# Nanobody variants against UPF0225 protein AUL38_09865

The target is UPF0225 protein AUL38_09865 from Actinomycetes.

Target sequence: MSSSDLDATIPCPCGLGSPYAACCGPIHDGRPAPTASQLMRSRYSAFALGLSDYLLRSWHASTRPSELELDADTRWLRLIIESAEHGGPFDAAGTVTFAAIGRTPEGRFEQRERSRFVREGGNWFYVDGDEPQA

Starting nanobody, numbered sequentially rather than by an antibody scheme: EVQLVESGGGVVQPGGSLRLSCAASGFILSNHLTYWYRQAAGIERELIASILWGGLKVYVDSVKGRFTISRDNSENTMYLQMNSLRAEDTGLYYCAALPKSRRLNSADRWGQGTLVTVSS

Co-folded model of the target and the binder:
Amino acid sequence: MSSSDLDATIPCPCGLGSPYAACCGPIHDGRPAPTASQLMRSRYSAFALGLSDYLLRSWHASTRPSELELDADTRWLRLIIESAEHGGPFDAAGTVTFAAIGRTPEGRFEQRERSRFVREGGNWFYVDGDEPQA
Amino acid sequence: EVQLVESGGGVVQPGGSLRLSCAASGFILSNHLTYWYRQAAGIERELIASILWGGLKVYVDSVKGRFTISRDNSENTMYLQMNSLRAEDTGLYYCAALPKSRRLNSADRWGQGTLVTVSS
């Protein structure tokens, strides 16, 4: 599924309160995310919408998987950006710590991650992540 | 950064033994279901051994009793012990790690393979 096939009036899954077409949609269509946090929101929206091509393009080449399968039984409910270290408009690297709430047939769950991002050629890319310190 | 690296392949005579290793870096192997595959020339790759939920080990019939899969979580490495090797075991052996849960930023990881040749 590509972003051009989506109803542009849907609420953006990233949770900032804007329609998709005014939020993550342009980023999915090629506009550079201005910050690491905005890239993280755009990737969360892509996971929620099943946009695997965008996810692969925004993955840094050093860590990009050769293929990406998304779980059709997971519904992503909420993204909370908990903190960011660097990753601003003038930085070349940064981290974003988030919590994401999802649901499967087995129930509700929470995923937390501290994610590393780098900017190359004016574009932010996801590199890798680990569990944040408790 | 993130990778699976196989080692231990080589040339061995029928009836011989080899031990393959698959070292993971950049992720925690115990959070994944783990697999060994093999591929002979001109044939689709074949799943031969796995460690599934609860540590359950599963083998295809052609290797049962001859191959043993294991994992050392402290070394972030899995192994395939291959005994009583036969000519039909010749092929490229590679490991795979599939996330137990597909979450944000989760992905399947595959090694590049190590060659096993069984010949007299």

All structures and binding effects here are computed predictions, and none is measured.

## 1. L to K at position 98

The first candidate changes L98 in the binder's CDR3. The starting design has no reliable pose, so the leucine's contacts are unknown. The substitution enhances predicted affinity for the target. K98 makes no lasting target contact, so contacts do not explain the gain. This candidate becomes the parent sequence.

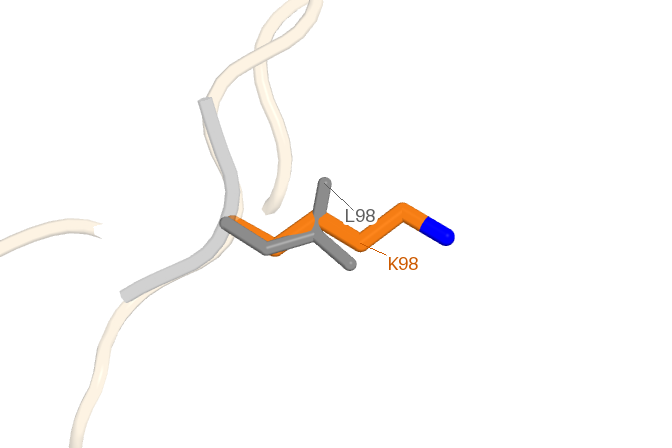
L to K at position 98, with the old side chain gray and the new one orange; target residues, otherwise blue, are too distant to appear. In every panel, a dashed line is a polar contact in that particular model; the text goes by what most predictions agree on, which may be fewer bonds.

## 2. L to P at position 104

Binder L104, in CDR3, rests against target Y44, F47, W76, F98, A100 and Q111, and its backbone hydrogen-bonds to Q111. With proline here, predicted affinity falls sharply. No dependable pose emerges. Proline probably cannot fill this aromatic pocket as leucine does, and its ring restricts the backbone.

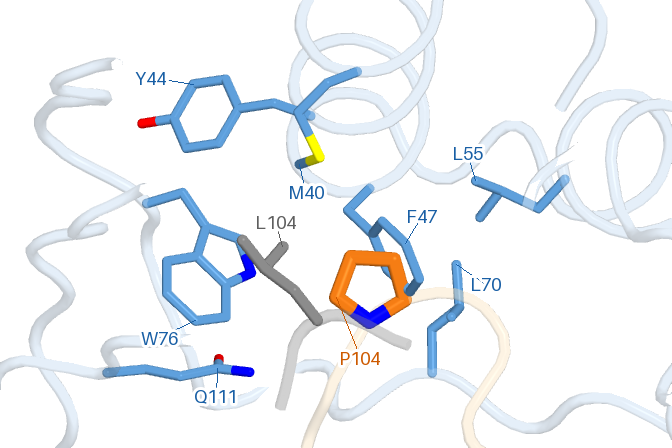
L to P at position 104, overlaid on the parent pose, with target Y44, F47, W76 and Q111.

## 3. R to L at position 103 and L to M at position 104

Binder R103 lies against target W76, F109 and Q111, while its neighbor L104 occupies the aromatic pocket. The double variant shows greatly reduced binding in the prediction. It cannot be placed reliably. Both new side chains are hydrophobic, so that property alone seems insufficient, but their effects cannot be separated.

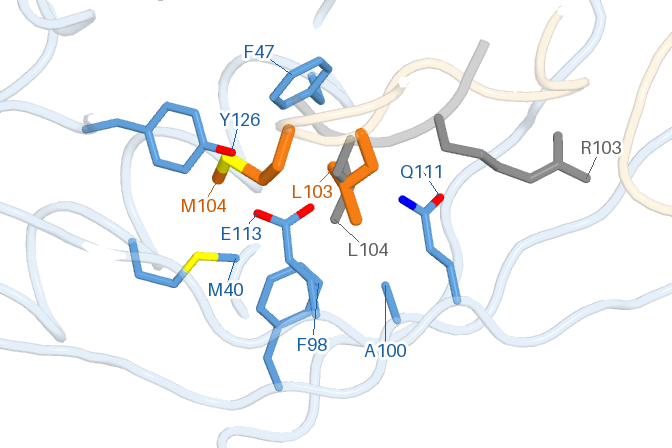
R to L at position 103 and L to M at position 104, with target F47, F98, A100 and Q111.

## 4. R to Y at position 103

Consider tyrosine in place of binder R103, which touches target W76, F109 and Q111. Relative to the parent sequence, computed affinity is much lower. The pose is unresolved. Despite the aromatic neighbors, a broad, rigid ring may fit poorly where arginine can bend.

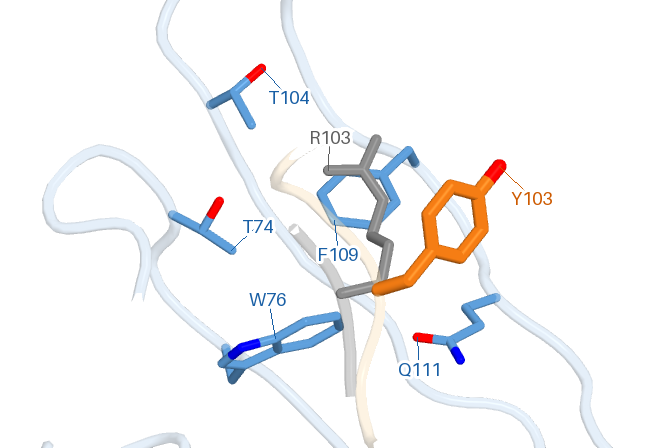
R to Y at position 103, with target W76, F109 and Q111.

## 5. L to V at position 104

This mutation shortens binder L104, which sits among target Y44, F47, W76 and F98. By the model's reckoning, the variant is a far weaker binder than the parent sequence. It has no convincing pose. Valine branches close to the backbone and probably cannot reach as far into the pocket.

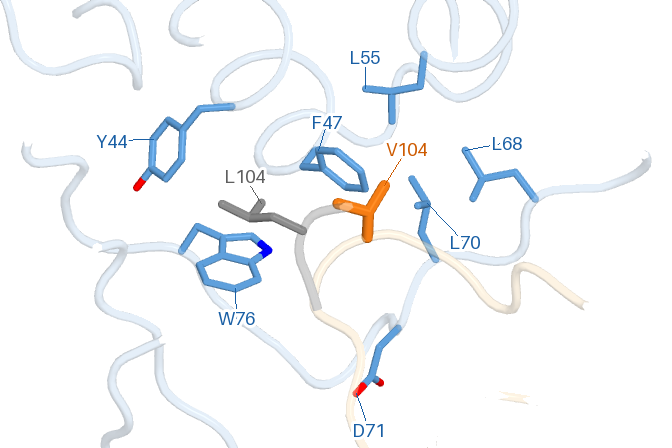
L to V at position 104, overlaid on the parent pose, with target Y44, F47 and W76.

## 6. W to N at position 53

Binder W53, in CDR2, has no persistent contact with the target. Asparagine seems to enhance predicted affinity. N53 also lacks a persistent contact in this candidate, so the interface offers no direct explanation. The mutation joins K98 in the parent sequence.

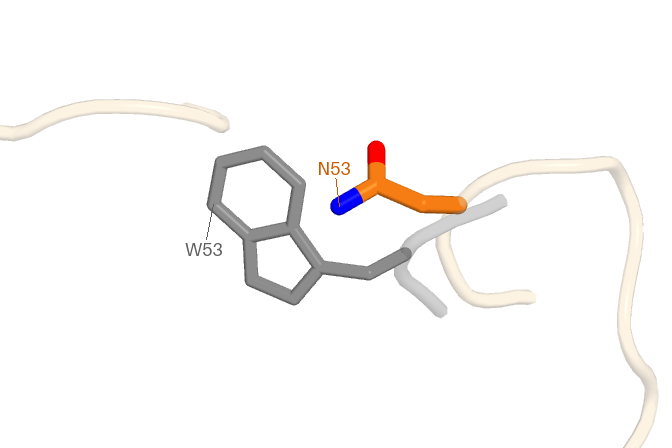
W to N at position 53, with no target residue near enough to draw.

## 7. N to V at position 105

Binder N105, in CDR3, hydrogen-bonds to target R43 and E113 and lies against E113 and Y126. The valine substitution strongly reduces predicted affinity. No trustworthy pose remains. Valine's side chain cannot donate or accept hydrogen bonds, which probably leaves this polar patch unsatisfied.

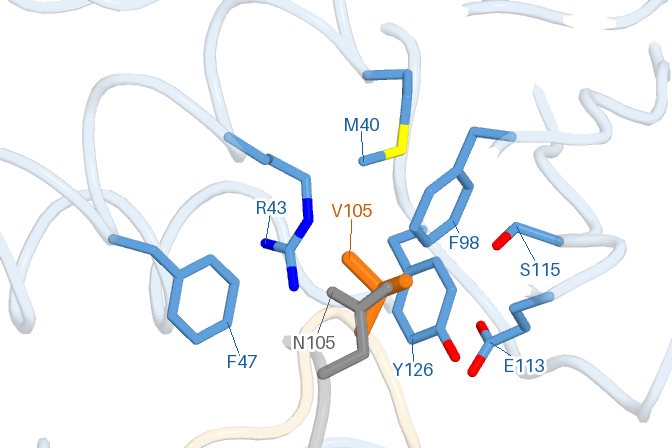
N to V at position 105, with target R43, E113 and Y126.

## 8. R to Y at position 109

Binder R109, in CDR3, hydrogen-bonds to the backbone of target T63 and touches P65. With tyrosine, the modelled affinity falls steeply. Y109 keeps no regular target contact. In this pose, arginine's reach and hydrogen-bond donors probably supply an attachment that tyrosine cannot reproduce.

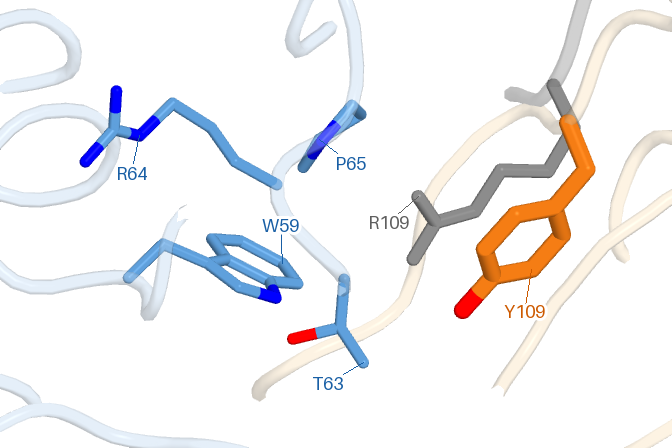
R to Y at position 109, with target W59, T63, R64 and P65.

## 9. L to N at position 104 and N to D at position 105

Binder L104 fills the aromatic pocket, and N105 bonds to target R43 and E113. This variant shows much poorer predicted binding. Its placement is uncertain. A polar amide among aromatic rings and a negative charge near target E113 could each be costly, though neither mutation is tested alone.

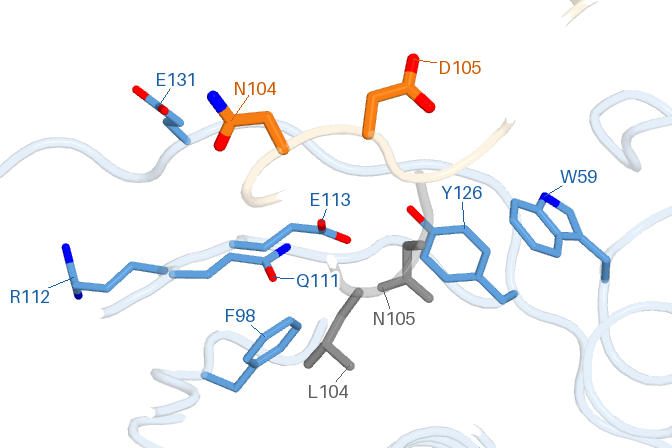
L to N at position 104 and N to D at position 105, overlaid on the parent pose, with target F98, Q111, E113 and Y126.

## 10. R to V at position 103 and D to H at position 108

Consider two CDR3 mutations together. Binder R103 touches target W76, F109 and Q111, while binder D108 sits near the similarly charged target E69. Relative to the parent sequence, predicted affinity is greatly raised.

The pose shifts. V103 nestles against target D71, W76 and F109, with a backbone hydrogen bond to Q111, and H108 rests on target E69. Binder Y35 gains a hydrogen bond to target D71, binder Y37 a contact with E69, and binder R45 a salt bridge to E67. Binder L104 stops packing against target Q111, and binder R109 releases T63 and P65, so those contacts appear dispensable in the new pose.

Relief of charge repulsion and a more compact residue at 103 may both help, but neither can be credited alone. Both enter the parent sequence.

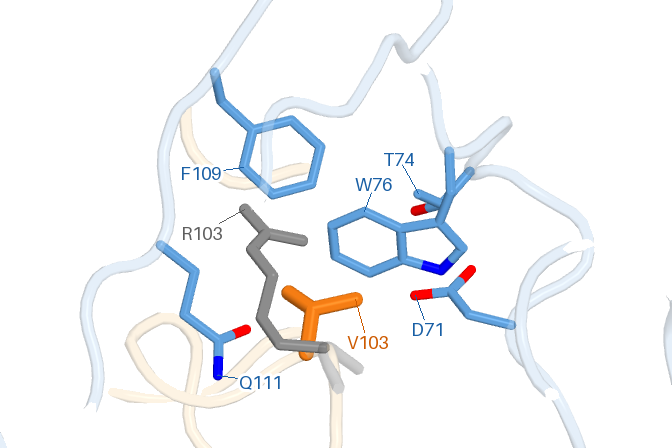
R to V at position 103, with target D71, W76, F109 and Q111.

## 11. L to F at position 104

Binder L104 now contacts target Y44, F47, W76 and F98 and retains its backbone bond to Q111. By the model's reckoning, the phenylalanine variant binds far more weakly than the parent sequence. No reliable pose is found. The pocket seems to select for shape, and a phenyl ring may be too bulky.

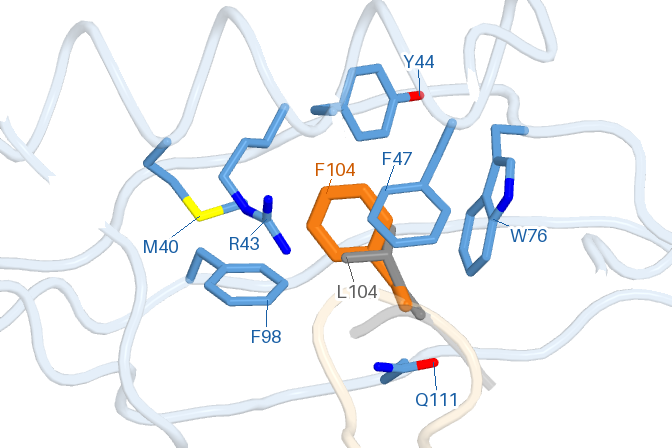
L to F at position 104, with target Y44, F47, W76 and F98.

## 12. S to G at position 50

Binder S50, in CDR2, hydrogen-bonds to target D73. Glycine seems to diminish predicted affinity substantially. G50 has no stable target contact, and packing is lost between binder L52 and target E106, binder V58 and target P105, and binder L104 and target Y44. Binder W110 gains a hydrogen bond to target E67. The serine hydroxyl probably helps hold CDR2 in place.

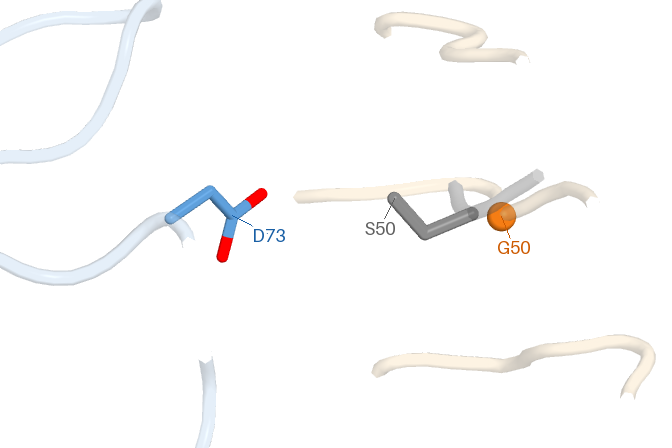
S to G at position 50, with target D73.

## 13. V to E at position 103

Binder V103 sits against target D71, W76 and F109, with its backbone bonded to Q111. The glutamate substitution greatly reduces computed affinity. E103 keeps the aromatic contacts and the backbone bond but brings a negative charge close to D71, a likely source of repulsion. Although binder L104 regains packing with target Q111, binder S50 loses its bond to D73, and binder G55 and L56 lose their backbone bonds to E106.

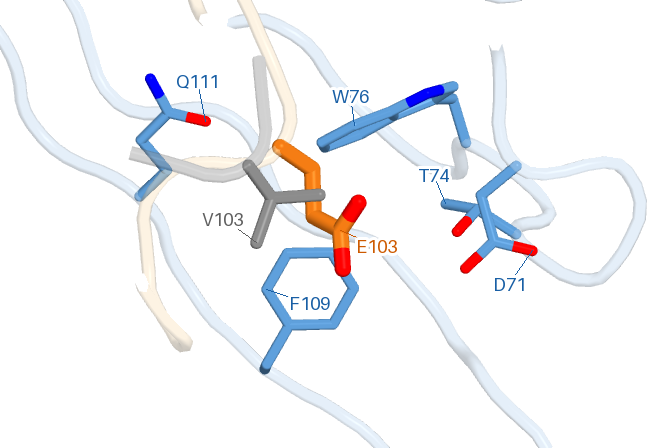
V to E at position 103, with target D71, W76, F109 and Q111.

## 14. L to V at position 52 and N to H at position 105

Binder L52, in CDR2, touches target D73, P105 and E106. Binder N105 bonds to target R43 and E113 and touches Y126. With both mutations, predicted affinity falls.

V52 reaches only D73. H105 hydrogen-bonds to target R43, E113 and Y126 and presses against M40, F47, F98, E113 and Y126. Binder Y35 adds packing with target D71, and binder W110 a bond to E67. However, binder N53 and G54 lose backbone bonds to target E106, and binder L104 loses Y44. A looser CDR2 may outweigh histidine's added contacts, though the two mutations are not isolated.

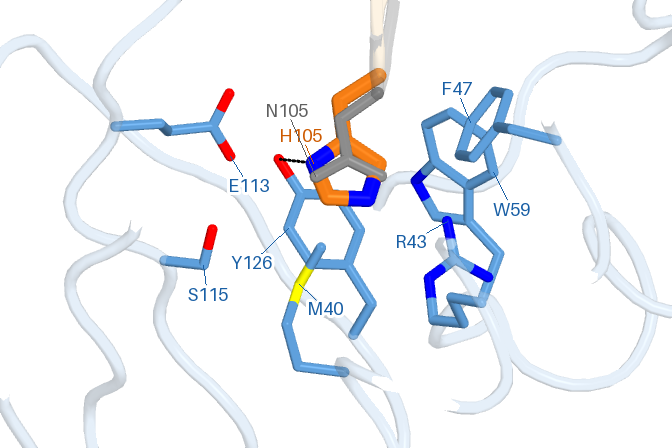
N to H at position 105, with target M40, R43, F47, E113 and Y126.

## 15. S to P at position 101

Binder S101, in CDR3, only grazes target Q111 and E131. The proline variant shows severely reduced binding in the model. It settles into no clear pose. With so little direct contact to lose, the likelier cause is a backbone constraint that distorts the loop.

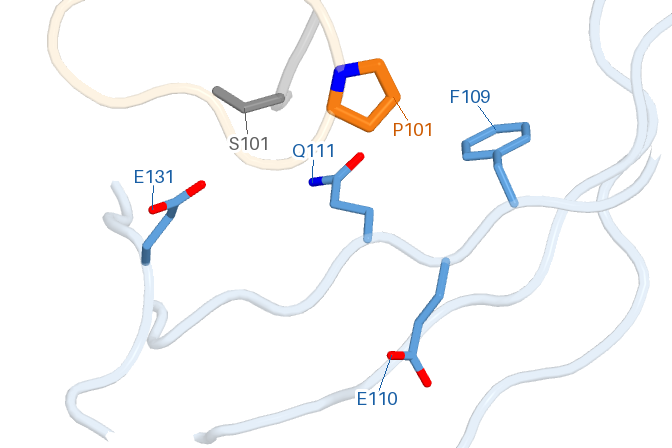
S to P at position 101, overlaid on the parent pose, with target F109, E110, Q111 and E131.

## 16. L to M at position 104 and N to Y at position 105

Consider replacing both binder L104, in the aromatic pocket, and N105, which bonds to target R43 and E113. Relative to the parent sequence, expected affinity is sharply lowered. The complex has no well-defined arrangement. Methionine may match the pocket poorly, and tyrosine may crowd the polar site, but their shares of the loss are unknown.

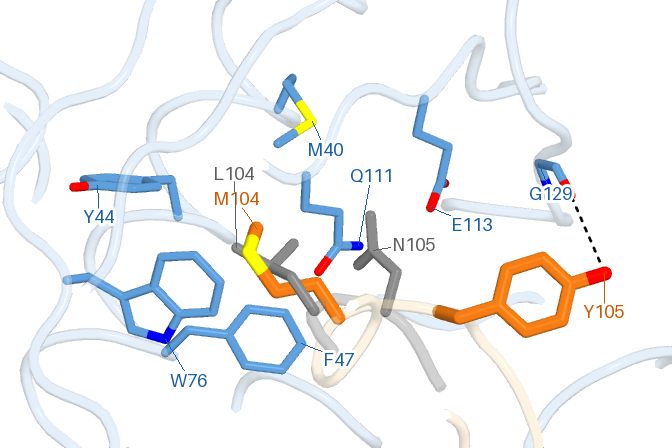
L to M at position 104 and N to Y at position 105, with target Y44, F47, W76 and E113.

## 17. S to D at position 101

This mutation puts aspartate at binder S101, which lightly brushes target Q111 and E131. By the model's reckoning, the variant is a much weaker binder than the parent sequence. D101 lies near the negatively charged E131. Binder S50 and L52 lose contact with target D73, and binder L56 loses its backbone bond to E106, suggesting that repulsion unsettles the wider interface.

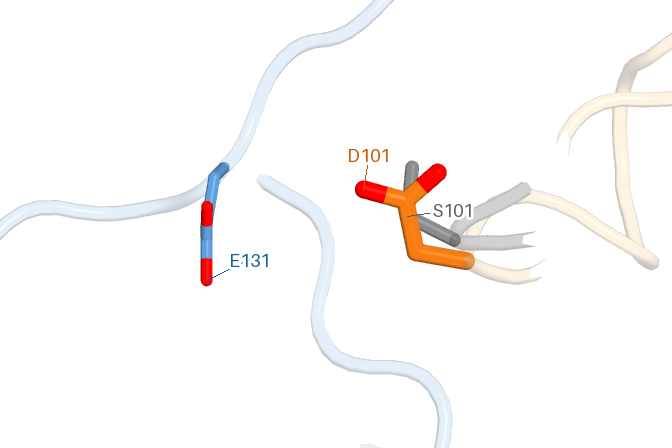
S to D at position 101, with target E131.

## The best design and what the predictions favor

Candidate 10 ranks highest, with predicted binding far better than that of the start. It carries L to K at position 98, W to N at position 53, R to V at position 103 and D to H at position 108.

Final sequence: EVQLVESGGGVVQPGGSLRLSCAASGFILSNHLTYWYRQAAGIERELIASILNGGLKVYVDSVKGRFTISRDNSENTMYLQMNSLRAEDTGLYYCAAKPKSRVLNSAHRWGQGTLVTVSS

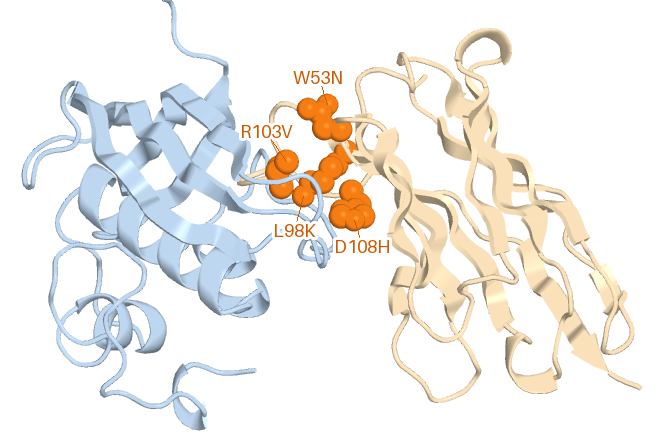
The final complex, with the target pale blue, the binder pale orange and side chains that differ from the start as orange spheres.

The predictions favor an interface centered on CDR3. Leucine at binder position 104 suits the pocket of target Y44, F47, W76 and F98, and every candidate that replaces it fares far worse. Beside it, they favor a compact valine at 103, tested together with histidine at 108, and a small hydrogen-bonding asparagine at 105 facing target R43 and E113. Binder R102 adds a salt bridge to E113.

In CDR2, the favored design keeps the S50 hydroxyl for target D73, hydrophobic L52, L56 and V58 around target P105, and backbone bonds from positions 53 to 56 to target E106. Binder Y35, Y37, R45, H108 and W110 meet the acidic stretch of target E67, E69 and D71 with aromatic, polar or positive side chains. K98 is favored without any direct contact.

The predictions disfavor acidic residues at binder positions 101 and 103, and possibly 108, where they face target carboxylates. They also argue against proline at 101 or 104, aromatic rings at 103 or 104, and removing the hydrogen-bonding side chains at 50 or 105.